The binder covered a largely hydrophobic surface on a STAS/SEC14 domain-containing protein from Hymenobacter, where helices flank strand residues and polar side chains line the rim.

Target sequence: MIIRYIPNFCLQHDPSFKVLRLEWVALSNPQLLRTSAQQLLALLRQLEVRHLLLDMNSLPDLQLTDQEWLGTHWMPGLVALDLERLVLVIDSHRVHNQLAVDALHDLVHPAIRFSSHYFADVASALDWLTDGSERLPALAAEWDARYPVPA

Starting binder, a 64-residue minibinder: SDEFLRELYRAIRDLYLSSESGEEFRRAAERYYREVASSLSPEDLESLRAYILFLMLYFFFSRR

Backbone model:
Amino acid sequence: MIIRYIPNFCLQHDPSFKVLRLEWVALSNPQLLRTSAQQLLALLRQLEVRHLLLDMNSLPDLQLTDQEWLGTHWMPGLVALDLERLVLVIDSHRVHNQLAVDALHDLVHPAIRFSSHYFADVASALDWLTDGSERLPALAAEWDARYPVPA
Amino acid sequence: SDEFLRELYRAIRDLYLSSESGEEFRRAAERYYREVASSLSPEDLESLRAYILFLMLYFFFSRR
């Protein structure tokens, strides 16, 4: 199901997989960022999401005051959720920092209850999360119909 | 207090902004964390770890 009422985010929820697919878009209303981030936490809790799929390739350039707020107010809320997996989608050219990421993850993992997983694209991430479900083409079509890639 | 937490977050942000690579930030953040960890309550320590996680995600994955 596509969720459309939270600005700054493209969202797709599937309750049987307990997954929320999220893309953070840079061109939305930046003055609503904090409200949208708080609404996202409430949504993740309400829907009992266990797998958060973050597409990092559209991550916006944030103002320093918003970075501080996200780090001090939003991130503690995120790590307090009952997530099982944080699934990160990023261009494969970024994976050369994997050892640094693994070491930082080891530093922070006592405060987080979920495991982190890295994929080059959303299709690979969903295939892994769903164990190759026959429903994947329908999920992809639902997303593409709502969030078409510009020509 | 909130003021102390903000100073800790500001210090980590400054390490992030002064770092040229994810590996440099990792080493600086790890060193800073070990210096302050014994003086923080468990809740403040959890908040600091969450902030480092945020900067790890933002710094490593937003660069082109």

The binder's third helix lay between the target's Gln67–Val79 and Ala103–Val108 stretches, reaching strand residues Leu88 and Ile90, while its first two helices covered the edges. All structures and outcomes here are model predictions, and none has been checked by experiment. Each step changed the incumbent, the best binder up to that point, and was compared with it.

## Step 1: Positions 9, 54 and 64

With Y9L, F54Y and R64S, predicted affinity fell, and the starting design was kept. Binder Phe54 had rested against target Gln67, Leu70, Gly71 and Met75. A hydroxyl may be awkward in that mostly nonpolar site, but the variant could not be placed reliably, leaving the cause open.

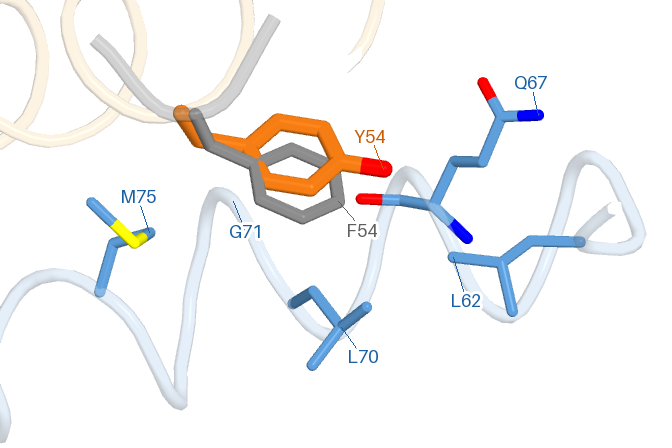
F54Y beside target Leu70, Gly71 and Met75, with the old side chain gray, the new one orange and target residues blue. Dashes in these pictures mark polar contacts in a single prediction; a bond that most other predictions lack is treated as absent in the text.

## Step 2: Positions 51, 54 and 63

Y51D, F54G and R63A gave what was expected to be a weaker binder, and were dropped. No dependable pose emerged. Removing both aromatic rings from around target Gly71 probably outweighed any relief of repulsion between binder Arg63 and target Arg94.

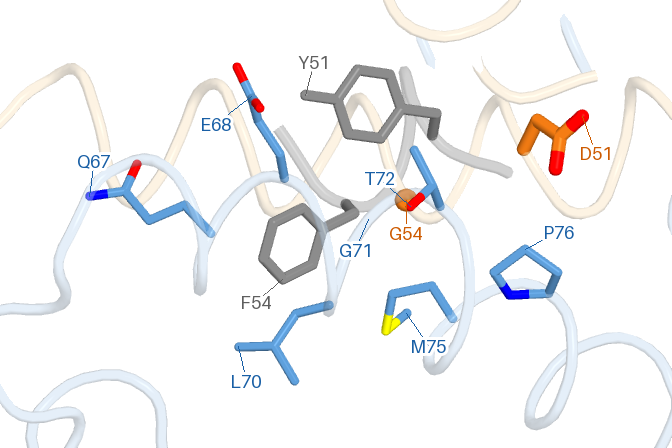
F54G and Y51D near target Gln67, Gly71 and Met75.

## Step 3: Position 9

Y9Q raised predicted affinity and became the incumbent. Glutamine only grazed target Thr72, where tyrosine had packed. However, binder Arg13 gained a salt bridge and Tyr51 a hydrogen bond, both to target Glu68, suggesting that the slimmer residue let its neighbours settle.

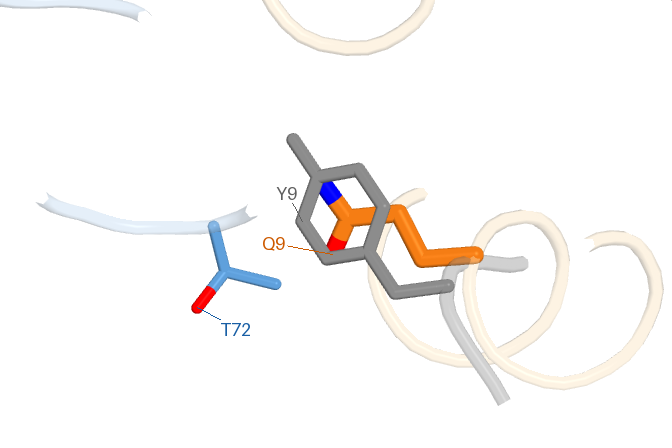
Y9Q next to target Thr72.

## Step 4: Position 13

After R13N, predicted affinity fell sharply, and arginine stayed. The binding mode became uncertain. Short, neutral asparagine could not reproduce the salt bridge to target Glu68, and may have offered too little in its place.

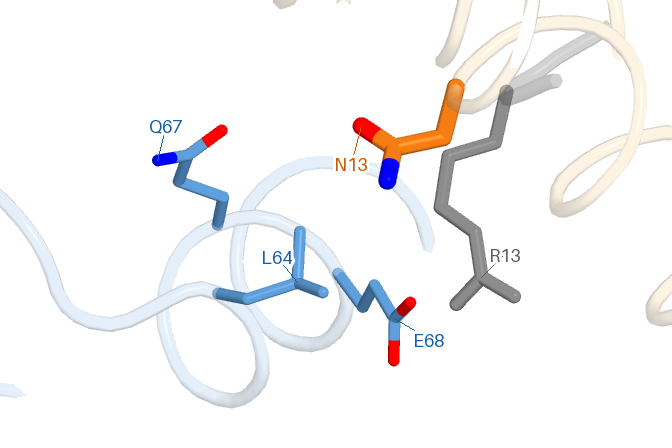
R13N near target Leu64, Gln67 and Glu68.

## Step 5: Positions 30, 54 and 62

E30K, F54W and S62K produced a new incumbent, expected to be a much stronger binder. Binder Trp54 kept the packing on target Leu70, Gly71 and Met75, reached Trp74, and hydrogen-bonded to the Gln67 backbone, which phenylalanine's ring cannot do.

Binder Lys30 formed a salt bridge with target Asp106. Lys62, replacing a serine without steady contact, paired with target Asp61 and hydrogen-bonded to the Leu59 backbone. The pose also shifted, so no single change could take the credit.

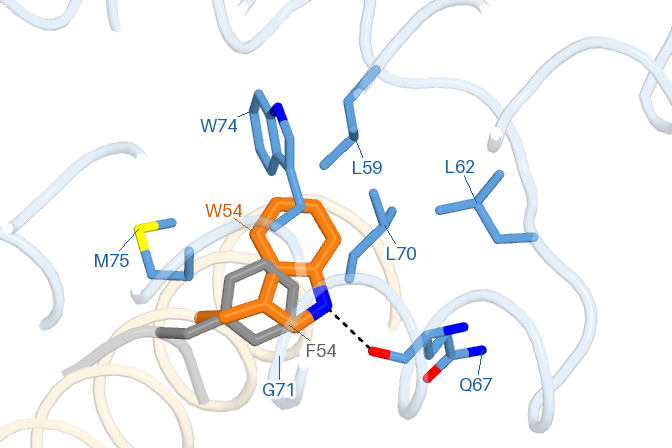
F54W among target Gln67, Leu70, Trp74 and Met75.

## Step 6: Position 51

Y51M lowered predicted affinity steeply and was set aside. Binder Tyr51 had covered target Gly71 and Thr72. In this background, flexible methionine apparently could not substitute for the ring, although no trustworthy pose showed why.

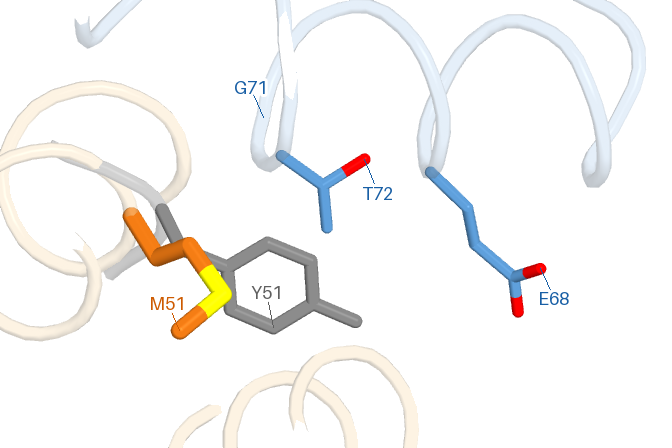
Y51M by target Glu68, Gly71 and Thr72.

## Step 7: Position 57

The L57K variant was expected to bind far more weakly, so leucine remained. Binder Leu57 had only brushed target Met56, Met75 and Leu88, but those neighbours are all nonpolar. The cost of burying a charge there could explain why the variant found no convincing placement.

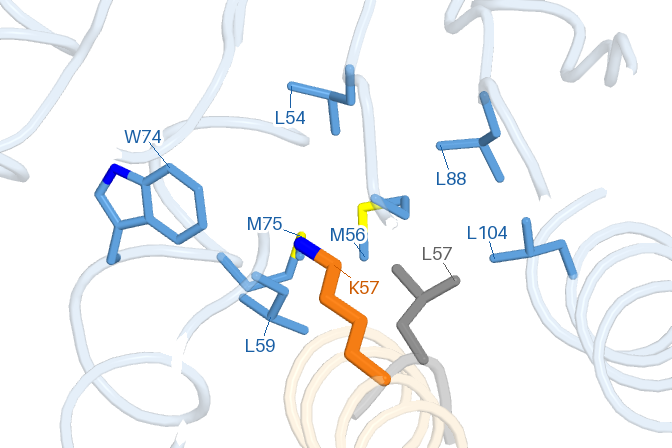
L57K, laid onto the earlier design's pose, near target Met56, Met75 and Leu88.

## Step 8: Positions 49, 54 and 56

Predicted affinity dropped heavily with R49P, W54I and M56I, and none was retained. The complex could not be modelled with confidence. Isoleucine lacks the reach and hydrogen-bond donor of binder Trp54, and proline could have disrupted the third helix.

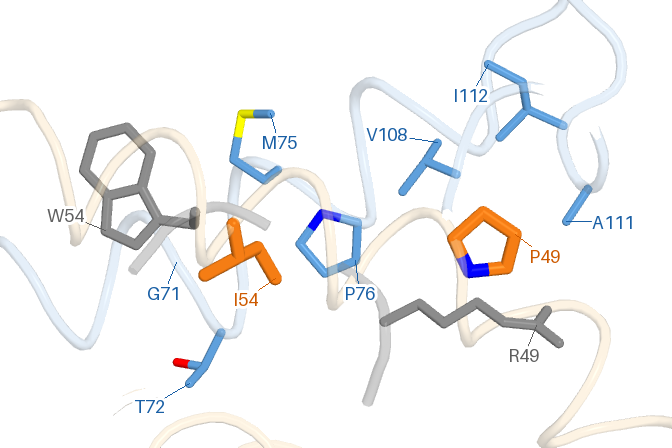
W54I and R49P with target Gly71, Met75, Ala111 and Ile112.

## Step 9: Positions 13, 49 and 51

With R13M, R49A and Y51M, predicted affinity rose, and the variant became the incumbent. Binder Met13 still packed against target Glu68, so that salt bridge was dispensable here. Ala49 settled onto target Ile112, whereas arginine had only skimmed Leu107 and Ala111, and Met51 covered target Gly71 and Thr72 as tyrosine had.

Y51M alone had been very costly in step 6, so its effect evidently depended on the accompanying changes. The small alanine may have allowed closer seating.

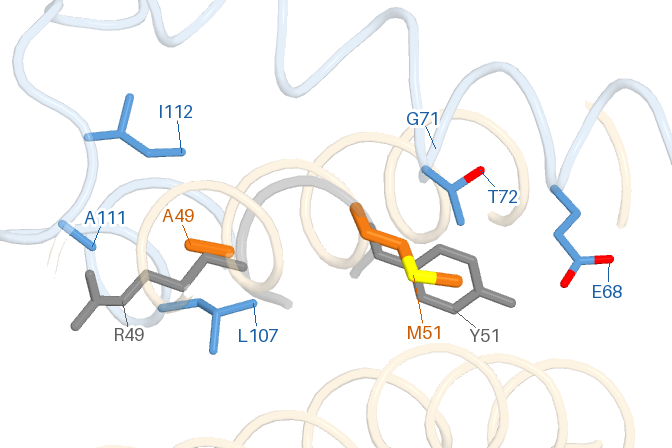
Y51M and R49A with target Gly71, Thr72 and Ile112.

## Step 10: Positions 9, 53 and 62

Q9R, L53F and K62F were expected to make a much weaker binder and were rejected. Binder Arg9 gained hydrogen bonds to target Thr72 and His73, but Phe62 gave up the Asp61 salt bridge and Leu59 backbone bond. Binder Phe53 left target Leu104 and Val108 for Met75, Leu86 and Ile112, and Trp54 lost Leu59 and Leu62. The new contacts seemingly did not repay these losses.

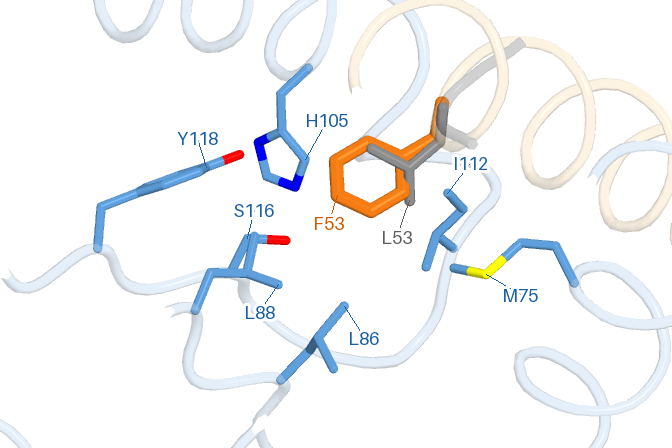
L53F among target Met75, Leu86 and Ile112.

## Step 11: Position 58

Y58R brought a large fall in predicted affinity, and tyrosine was kept. Arginine still touched target Leu59, Leu62 and Gln67, but traded the Leu62 backbone hydrogen bond for one to Gln67. Binder Trp54 also lost target Trp74, and Leu57 lost Leu88, suggesting that the ring supported the surrounding packing.

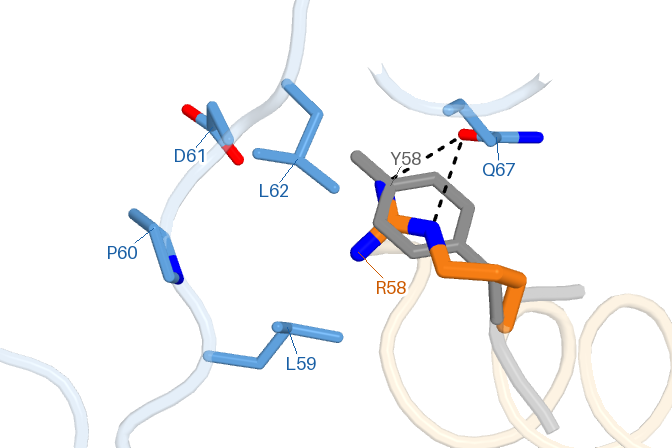
Y58R beside target Leu59, Leu62 and Gln67.

## Step 12: Positions 9, 33 and 54

The combination of Q9H, Y33W and W54M was expected to bind much more weakly and went no further. Binder His9 kept target Thr72, and Trp33 extended from Leu107 to Val108 and Ala111. The likelier liability was binder Met54, which lost target Leu59, Leu62, Trp74 and the Gln67 backbone bond.

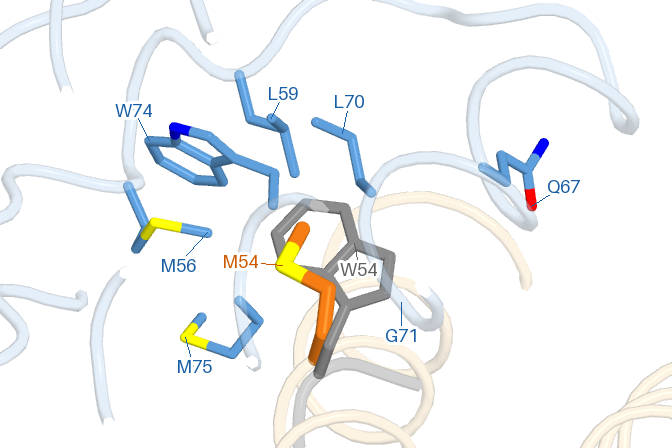
W54M with target Leu59, Gln67, Trp74 and Met75.

## Step 13: Positions 46, 54 and 61

E46R, W54F and F61V left predicted affinity about level, and the incumbent stood. Binder Phe54 lost the hydrogen bond and some packing. Val61 gave up target Ile90 but made a backbone hydrogen bond to Arg94, while Arg46 reached target Ala111 at the price of approaching like-charged Arg113. Gains and losses may have cancelled.

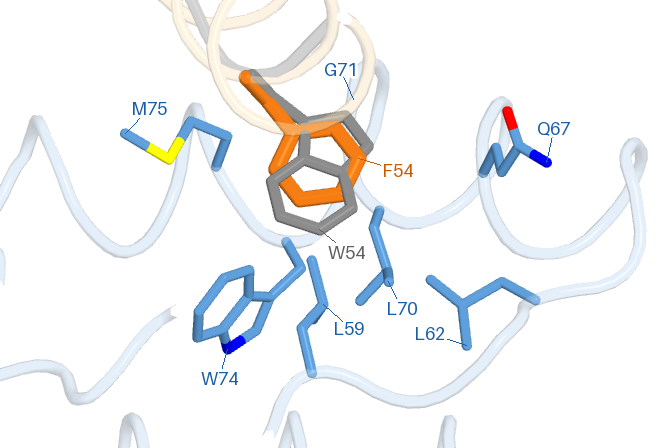
W54F among target Gln67, Leu70, Gly71 and Met75.

## Step 14: Positions 13, 54 and 56

Predicted affinity fell a long way with M13N, W54L and M56W, which were discarded. Binder Asn13 touched target Glu68 and Thr72, and Trp56 gained packing on Ala100, Val101 and Leu104. However, Leu54 lost tryptophan's reach and hydrogen bond, and Tyr58 lost its bond to target Leu62. As in step 12, extra bulk elsewhere did not appear to compensate.

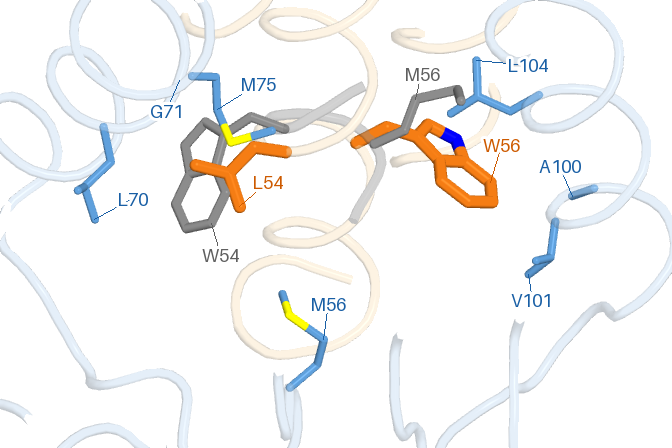
W54L and M56W with target Leu70, Met75, Val101 and Leu104.

## Step 15: Positions 30, 51 and 52

K30Y, M51Y and I52Y yielded what was expected to be a far weaker binder, so the incumbent held. Binder Tyr51 and Tyr52 contacted the same target residues as their predecessors. Tyr30 gained target Ala103 but forfeited the Asp106 salt bridge, a plausible though unisolated cause.

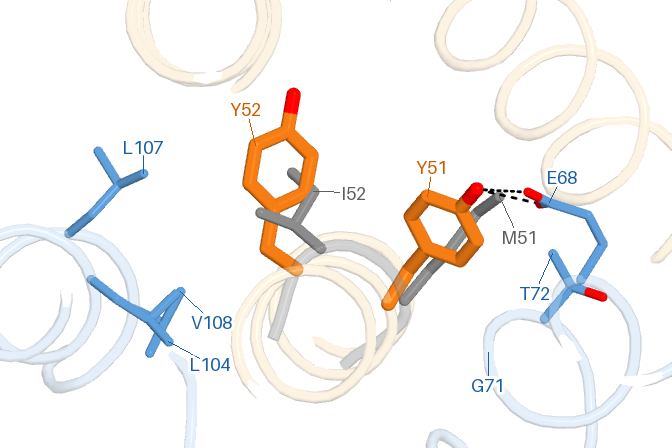
M51Y and I52Y near target Gly71, Thr72 and Leu107.

## Step 16: Position 60

F60L made little difference to predicted affinity and was not adopted. Leucine packed on target Asn97, Ala100 and Val101, where phenylalanine had no lasting contact. Perhaps offsetting this, binder Trp54 lost target Leu59 and Leu57 lost Leu88.

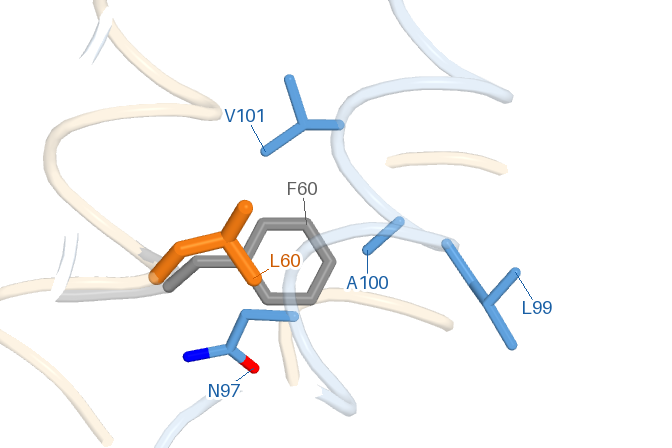
F60L beside target Asn97, Ala100 and Val101.

## Step 17: Positions 9, 45 and 50

With Q9N, L45V and A50D, predicted affinity fell markedly, and the incumbent remained. No reliable pose was found. Binder Ala50 had nestled against target Met75, Pro76 and Val79, a nonpolar spot where aspartate would probably be hard to accommodate.

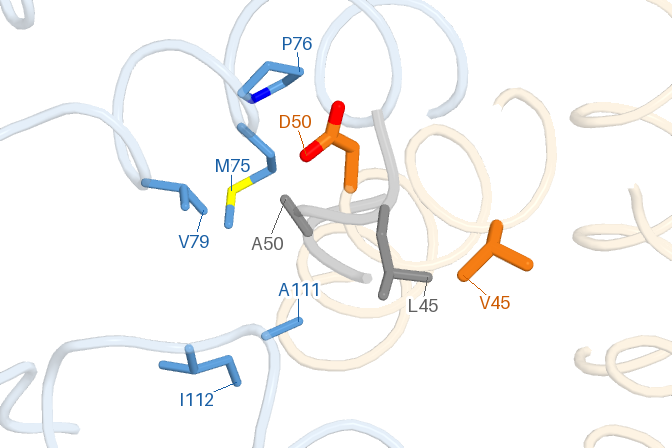
A50D and L45V near target Met75, Pro76, Val79 and Ala111.

## What the target favors

The best design came from step 9 and carried Y9Q, R13M, E30K, R49A, Y51M, F54W and S62K. Its interface was modelled confidently, and it was expected to be a far stronger binder than the start.

Final sequence: SDEFLRELQRAIMDLYLSSESGEEFRRAAKRYYREVASSLSPEDLESLAAMILWLMLYFFFKRR

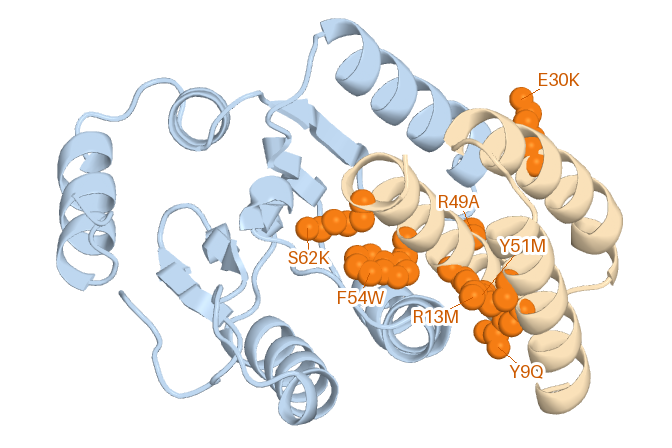
The whole final complex, with the target pale blue, the binder pale orange and side chains that differ from the start as orange spheres.

The predictions favored a hydrophobic face on the binder's third helix. Position 54 suited an aromatic against target Leu70, Gly71 and Met75: tryptophan also bonded to the Gln67 backbone, though phenylalanine held level in one combination. Binder Tyr58 supplied packing and a backbone hydrogen bond at target Leu62. Leucines at 53 and 57 and alanines at 49 and 50 completed this face.

At the rim, the favored design placed lysines at 30 and 62 opposite target Asp106 and Asp61, glutamine at 9 beside Thr72, and a long side chain at 13 against Glu68. Methionine at 51 was favored only alongside the changes at 13 and 49.

The predictions argued against lysine at 57, arginine at 58 and asparagine at 13. Less directly, because other changes came with them, they also disfavored nonaromatic residues at 54, aspartate at 50, proline in the third helix, and aromatics in place of the rim lysines.